The target was a DUF5619 domain-containing protein from Pseudomonadota: MKIHRIASTGTAPDFDAALKRASAVADGQLGENMLLSWYDRERDLESPAHASECHVGCPTRGYWDYALNRGGALAVDFDDGRFVFCFRPLGDFAPPQ

The starting binder was this nanobody, numbered sequentially along its chain: EVQLVESGGGLVQPGGSLTLSCAASGFTVSDYDMAWYRQAPGKKRELVAGIMRLDIKSYADSVKGRFTISRDNAKNSVYLQMNSLRAEDTAVYYCAADGWDPRRGTFEEYWGQGTLVTVSS

Structure prediction before any mutation:
């Protein structure tokens, strides 16, 4: 999964501002896309719930592995993991039915 | 047992509106990634709209501004409000859920049976 890193140079964004910025990056790099997972370090909160039993101090982060196993192509990382948003392109994924 | 039951499909004129509903049982919708997909004849299944924790929503470009996904946690249900419908919106619409199933100890993807939406002039 490609990582797009963003470092704050002044006032750090809150979660909503970070999400808007991450979505803009994904639109530019992937075109039509879907947010698969995210992590908020300050709140110790992730989506989907229970994406991993371990997302701090582990060999791999659950929100990362969840997204990667579902076609994740881009992670937007704010301030070295303060917020992470994982995206995939649309139209390339068709689950078996 | 996990179930997703879609309803609200039907025949509608272009420019009309429909509301699709997805009632979930066996899991909590606010903990899962919930989505609406659609499949028209001869096309692959495509994402229409998604909703995840904290009501973060995603839409396909073809439906932005016309469709709205929402969730009612008290009813454990997800909705798709479809406005300004076009012939190209004709498809079978599927509710999907992706999340942790504690009974299986794995992430699971669940699908409803689908509800047909026909937009005819």
């Amino acid at each position: 999964m490609k990582i797009h890193r963003i470092a704050s140079t002044g006032t750090a964004p809150d979660f909503d501002a970070a999400l808007k910025r991450a979505s803009a990056v994904a639109d530019g790099q992937l075109g039509e896309n879907m947010l698969l997972s995210w992590y908020d370090r300050e709140r110790d909160l992730e989506s989907p719930a229970h994406a991993s039993e371990c997302h701090v101090g582990c060999p791999t982060r659950g929100y990362w592995d969840y997204a990667l196993n579902r076609g994740g192509a881009l992670a937007v990382d704010f301030d070295d993991g303060r917020f992470v948003f994982c995206f995939r392109p649309l139209g390339d994924f068709a689950p078996p039915q | 047992e996990v179930q997703l039951v879609e309803s609200g499909g039907g025949l509608v004129q272009p420019g009309g509106s429909l509301t699709l509903s997805c009632a979930a049982s066996g899991f909590t919708v606010s903990d899962y990634d919930m989505a609406w997909y659609r499949q028209a004849p001869g096309k692959k299944r495509e994402l229409v709209a998604g909703i995840m924790r904290l009501d973060i929503k995603s839409y396909a470009d073809s439906v932005k501004g016309r469709f709205t996904i929402s969730r009612d946690n008290a009813k454990n249900s997800v909705y798709l409000q479809m406005n300004s419908l076009r012939a190209e919106d004709t498809a079978v619409y599927y509710c999907a859920a992706d999340g942790w199933d504690p009974r299986r100890g794995t992430f699971e993807e669940y699908w409803g049976q689908g509800t047909l939406v026909t937009v005819s002039s």

Every structure and outcome here came from computation, not from measurement at the bench.

The first variant, p.Asp31Ser + p.Leu54Lys, showed reduced predicted binding. In the starting binder, Asp31 of CDR1 lay against target Ala49, their backbones hydrogen-bonded, while Leu54 of CDR2 rested on target Trp38. The variant could not be placed reliably. Lysine may have been a poor substitute beside an aromatic ring, but either swap could have been responsible.

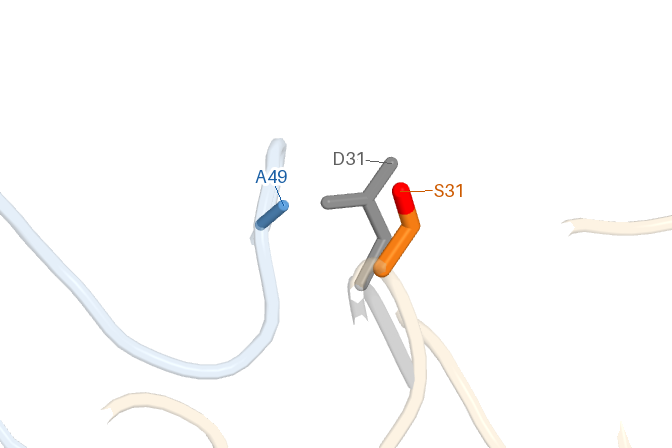
Here is p.Asp31Ser near target Ala49, overlaid on the earlier pose, with the old side chain gray, the new one orange and the target blue. The close-ups each come from a single predicted structure, whose polar contacts are dashed; some don't hold up in repeat predictions, and the text doesn't count them.

On its own, p.Arg53His left the binder's modelled hold looser than at the start. Arg53, in CDR2, had hydrogen-bonded to the backbone of target Glu46 and leaned on Ser47 and Ala49. No dependable pose emerged with histidine, so the contacts offered no explanation.

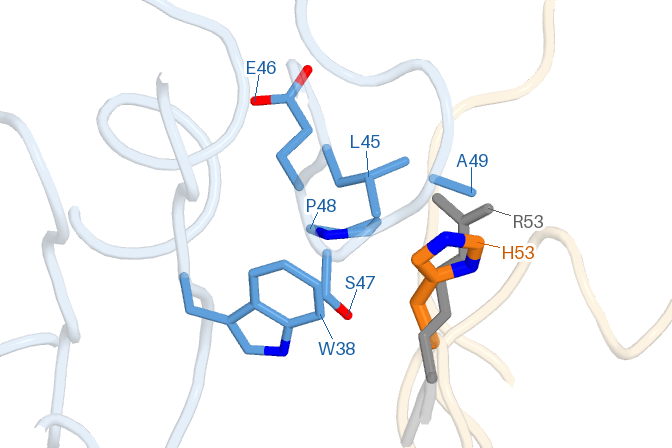
The p.Arg53His swap is shown with target Trp38 and Leu45 through Ala49.

With p.Arg53Thr + p.Asp98Tyr, engagement was predicted to fade, and the binding arrangement became uncertain. Binder Asp98, in CDR3, had formed a salt bridge with target Arg70 and a hydrogen bond with Tyr66. Tyrosine could not supply that charge, and threonine perhaps lacked the reach of the arginine it replaced.

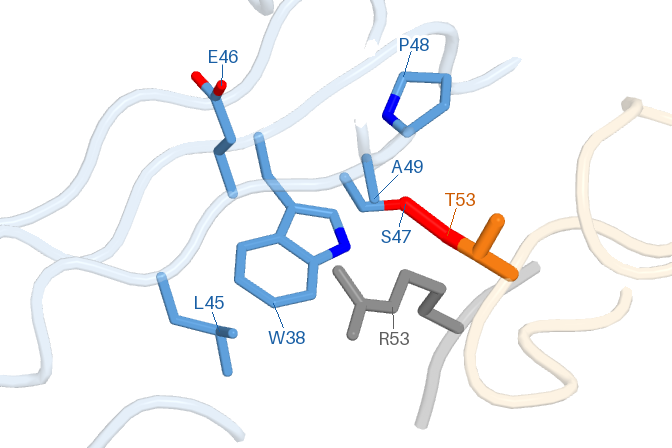
This view shows p.Arg53Thr near target Glu46, Ser47 and Ala49.

The model said p.Asp98Leu + p.Glu109His weakened the interface, and it settled on no clear pose. Binder Glu109, also in CDR3, had no consistent partner on the target. Suspicion therefore fell more on losing the aspartate's bonds to target Tyr66 and Arg70, although that swap was not tested alone.

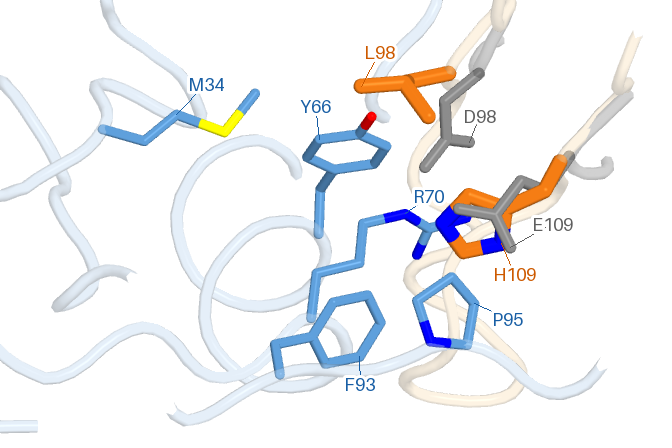
Here p.Asp98Leu + p.Glu109His is overlaid on the earlier pose, with target Tyr66, Arg70 and Pro95.

When p.Asp31Tyr + p.Ser58Arg was assessed, it underperformed the starting design in the prediction. Binder Asp31 had sat against target Ala49, while Ser58, in CDR2, only grazed target Leu35. Both replacements were much bulkier, but without a trustworthy structure, crowding remained a guess.

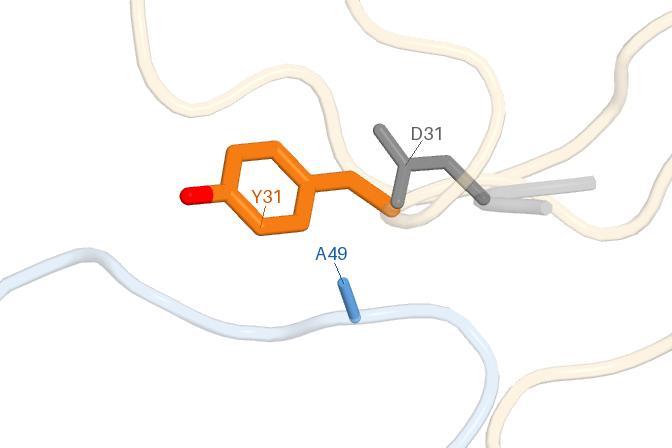
The p.Asp31Tyr swap appears beside target Ala49.

The p.Ser58Asn variant showed greatly improved predicted binding and became the current lead. Where serine had just brushed the target, asparagine nestled against Met34 and Leu35 and hydrogen-bonded to the Leu35 backbone. Binder Met52 also gained contact with target Ser37. The amide apparently had the length and polarity to meet this target strand.

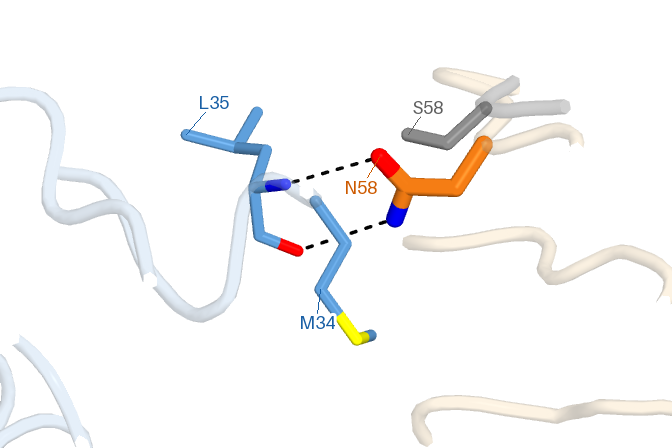
Here is p.Ser58Asn with target Met34 and Leu35.

Made on that lead, p.Met52Tyr left the computed hold far looser. Binder Met52, in CDR2, had stretched along target Leu35, Leu36, Ser37 and Trp38. The variant had no reliable placement, but a rigid ring plausibly could not follow the strand as flexible methionine did.

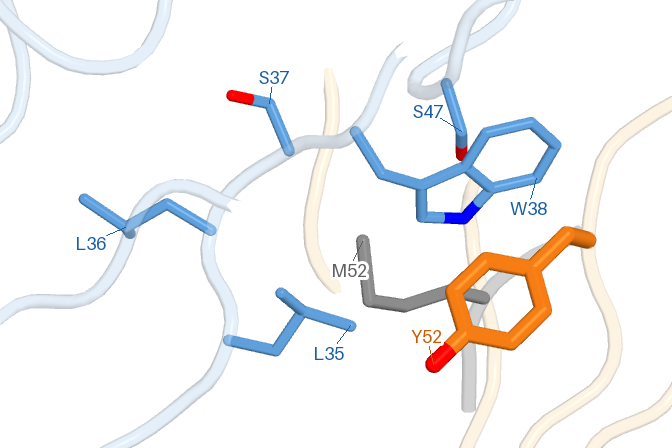
This view shows p.Met52Tyr with target Leu35 through Trp38, and Ser47.

For p.Arg53His + p.Glu109Ser, predicted engagement faded sharply. In the lead, binder Arg53 touched target Leu45, Ser47 and Ala49 and hydrogen-bonded with Glu46 and Ser47, whereas binder Glu109 merely skimmed target Pro96 and Gln97. No convincing pose emerged. The earlier single swap suggested that histidine at 53 was the likelier cause in this background.

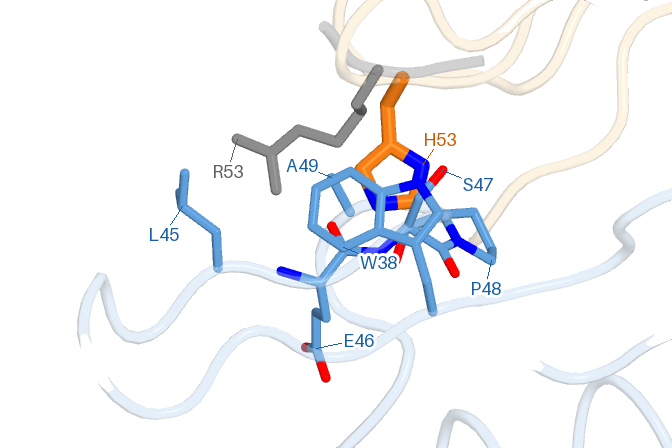
Here p.Arg53His is overlaid on the earlier pose, beside target Leu45 through Ala49.

According to the model, p.Met52Leu + p.Ile56Trp greatly weakened the interface. Binder Ile56, in CDR2, had fitted against target Phe15, Leu19 and Trp38, sharing that tryptophan with Met52. Both replacements were hydrophobic, yet the complex was left unresolved, suggesting that shape mattered at one or both positions.

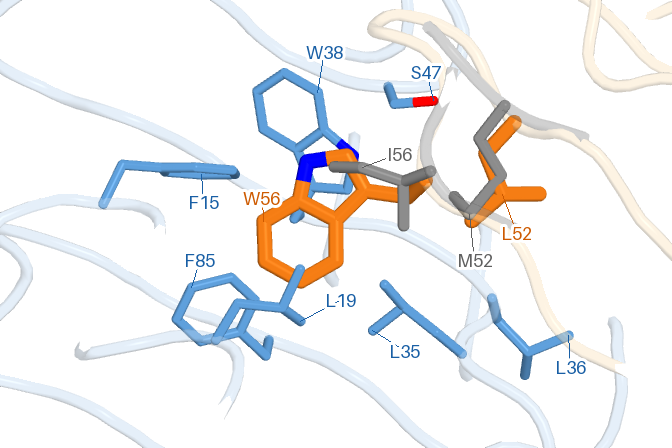
The p.Met52Leu + p.Ile56Trp variant is overlaid on the earlier pose, with target Phe15, Leu19, Leu35 and Trp38.

On assessment, p.Phe107Ser was predicted to underperform the current lead. The CDR3 phenylalanine had pressed against target Pro48, Ala51 and Tyr66. Serine instead hydrogen-bonded to target Arg70, and binder Trp100 picked up contact with Ala51. Those gains seemingly did not repay the loss of the ring's nonpolar surface.

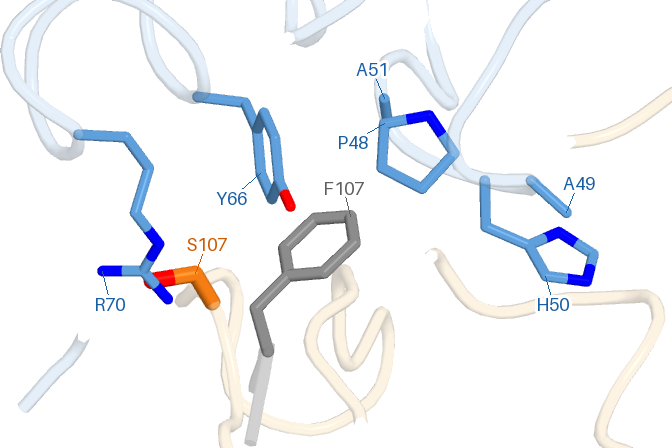
Here is p.Phe107Ser among target Pro48, Ala51, Tyr66 and Arg70.

The p.Asp33Asn + p.Trp100His variant showed improved binding in the model, and both swaps were carried forward. In CDR1, Asn33 kept aspartate's hydrogen bonds to target Ser47 and Tyr66, while adding a bond to the Leu36 backbone and contact with Pro48. In CDR3, His100 rested on target His50, as tryptophan had. Unlike a carboxylate, an amide can donate hydrogen bonds, which might explain the gain, though neither swap was isolated.

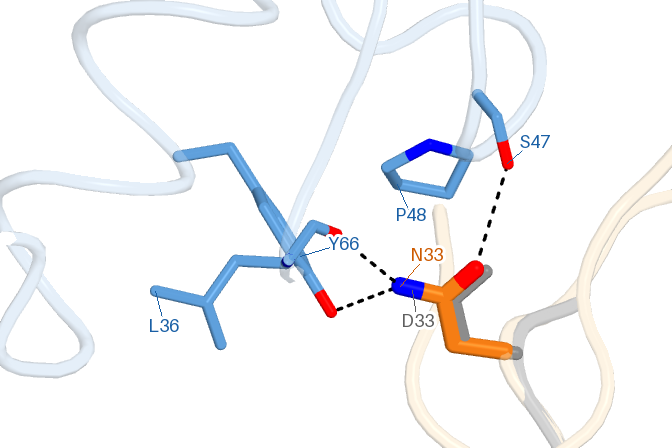
The p.Asp33Asn swap is shown with target Leu36, Ser47, Pro48 and Tyr66.

Against this lead, p.Ile56Glu + p.Asp98Asn left the expected hold much looser, with no credible binding pose. The first swap put a charge where isoleucine had met the target's hydrophobic Phe15, Leu19 and Trp38. The second removed the charge that had paired with target Arg70. Either could have been costly.

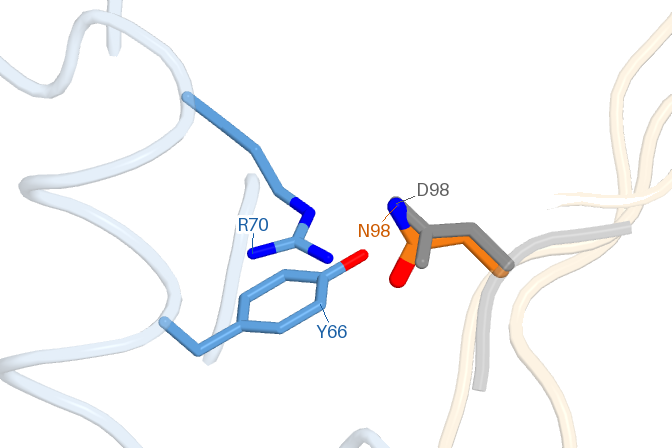
Here p.Asp98Asn is overlaid on the earlier pose, near target Tyr66 and Arg70.

Modelled engagement fell steeply with p.Met52Trp + p.Arg53Leu, and the binder's position became uncertain. Tryptophan may have been too large for methionine's place along target Leu35 through Trp38. Leucine's side chain, meanwhile, could not reproduce arginine's hydrogen bond to the target Glu46 backbone.

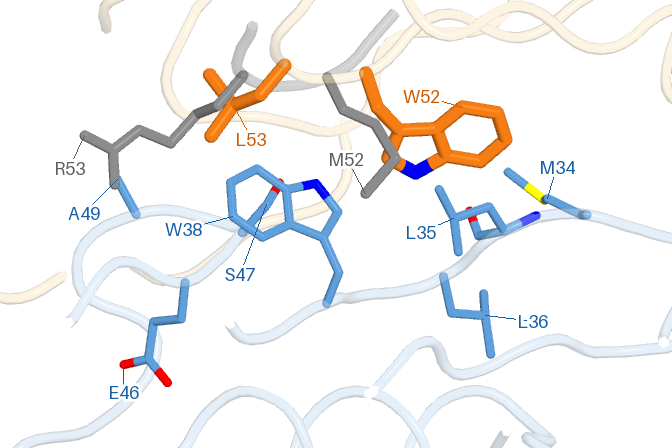
This view shows p.Met52Trp + p.Arg53Leu with target Leu35, Trp38, Glu46 and Ser47.

The model said p.Phe107Leu left the interface about as strong as before, so the lead kept phenylalanine. Leucine retained target Ala51 and Tyr66 but lost Pro48, and binder Asp98 no longer packed against target Arg70. Set beside the serine result, this suggested that hydrophobic bulk mattered more here than aromaticity.

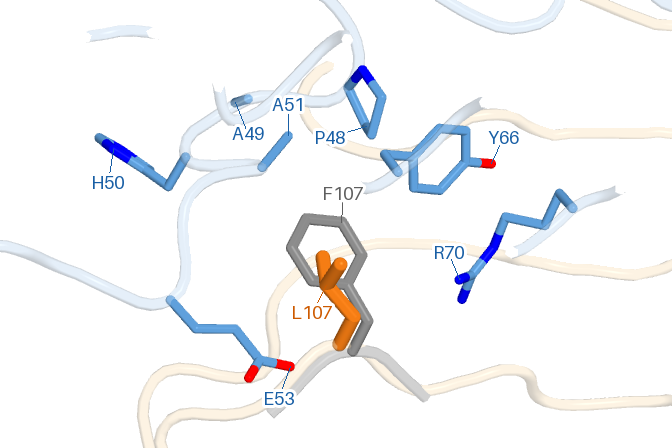
Here is p.Phe107Leu near target Pro48, Ala51, Tyr66 and Arg70.

When p.Arg53His + p.His100Tyr was assessed, it outperformed the current lead in the prediction and replaced it. Binder His53 preserved arginine's contacts with target Glu46, Ser47 and Ala49, touched Trp38, and bonded through its own backbone to Ser47. Binder Tyr100 kept target His50, reached Glu53 and Cys54, and hydrogen-bonded to the Glu53 backbone. Elsewhere, binder Met52 met target Ser47, and binder Gly105 paired backbones with target His55 and Val56.

Histidine at 53 had appeared in two losing variants, so its effect seemed to depend on context. Tyr100 might have carried the gain, or the earlier arrival of Asn33 might have helped accommodate the histidine.

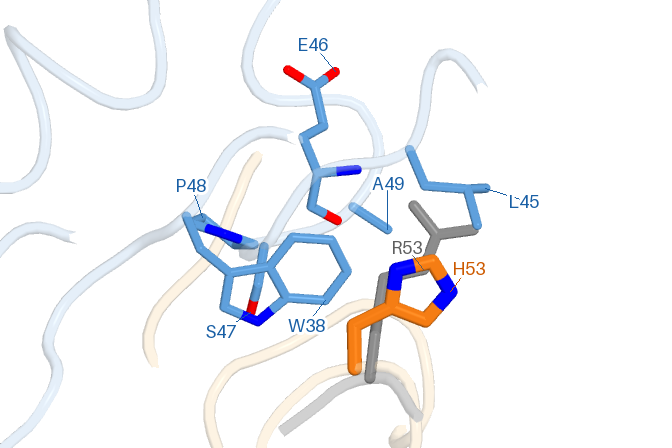
The p.Arg53His swap appears with target Trp38, Glu46, Ser47 and Ala49.

The p.Phe107Tyr + p.Glu109Leu variant showed greatly reduced predicted binding. By then, binder Phe107 was surrounded by target Pro48, Ala51, Cys54, Cys58, Gly62 and Tyr66. Tyrosine hydrogen-bonded to the Ala51 and Gly62 backbones but stayed packed against only Ala51 and Tyr66. Binder Gly105 and Thr106 lost their bonds to target His55 and Val56, respectively, and binder His53 lost touch with target Ala49. Since Leu109 met target Pro96 just as glutamate had, the added hydroxyl was the likelier disturbance, though this was unproven.

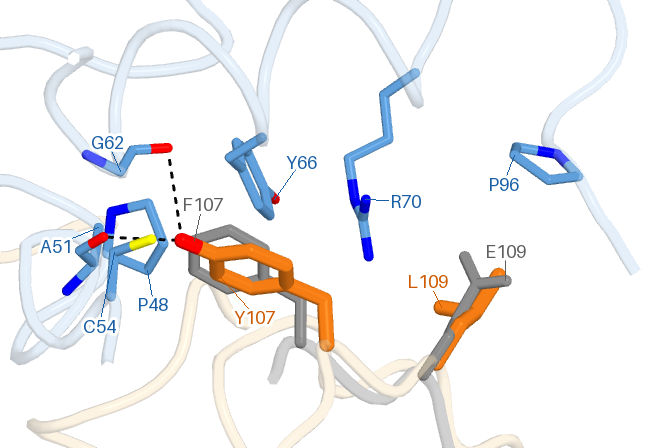
Here is p.Phe107Tyr + p.Glu109Leu with target Ala51, Gly62, Tyr66 and Pro96.

The best design overall carried p.Asp33Asn + p.Arg53His + p.Ser58Asn + p.Trp100Tyr. It had a confidently predicted interface and ranked far above the start, with this sequence: EVQLVESGGGLVQPGGSLTLSCAASGFTVSDYNMAWYRQAPGKKRELVAGIMHLDIKNYADSVKGRFTISRDNAKNSVYLQMNSLRAEDTAVYYCAADGYDPRRGTFEEYWGQGTLVTVSS

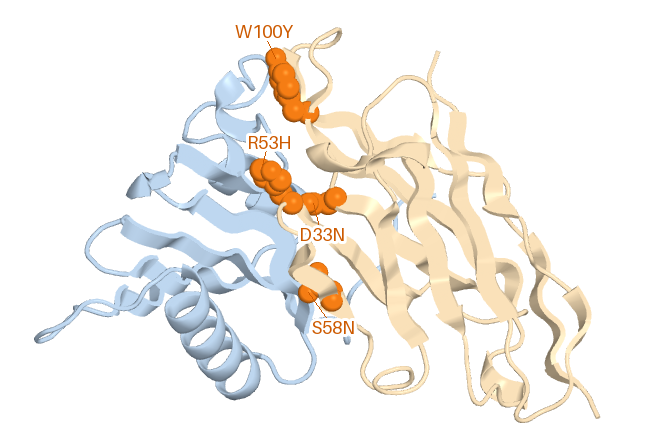
The whole final complex is shown with the target pale blue, the binder pale orange and the side chains that differ from the start as orange spheres.

So what did this target want from a binder? The predictions favored a hydrophobic CDR2 face, with flexible Met52 along the target's Leu35 to Trp38 strand, Leu54 on Trp38, and Ile56 against Phe15 and Leu19. Around it, they favored side chains that hydrogen-bonded to the target's backbone. Binder Asn58 was the clearest case, while Asn33, His53 and Tyr100 each arrived in paired swaps. In CDR3, they preferred a negative charge at 98, facing target Arg70, and a sizeable nonpolar residue at 107, where leucine matched phenylalanine in the one background tested.

They argued against large rings at binder position 52 and hydroxyl-bearing side chains at 107. Less directly, they also disfavored charge at 54, charge or extra bulk at 56, and neutral residues at 98. New hydrogen bonds were favored when the surrounding packing survived, and did not appear to compensate when it was lost.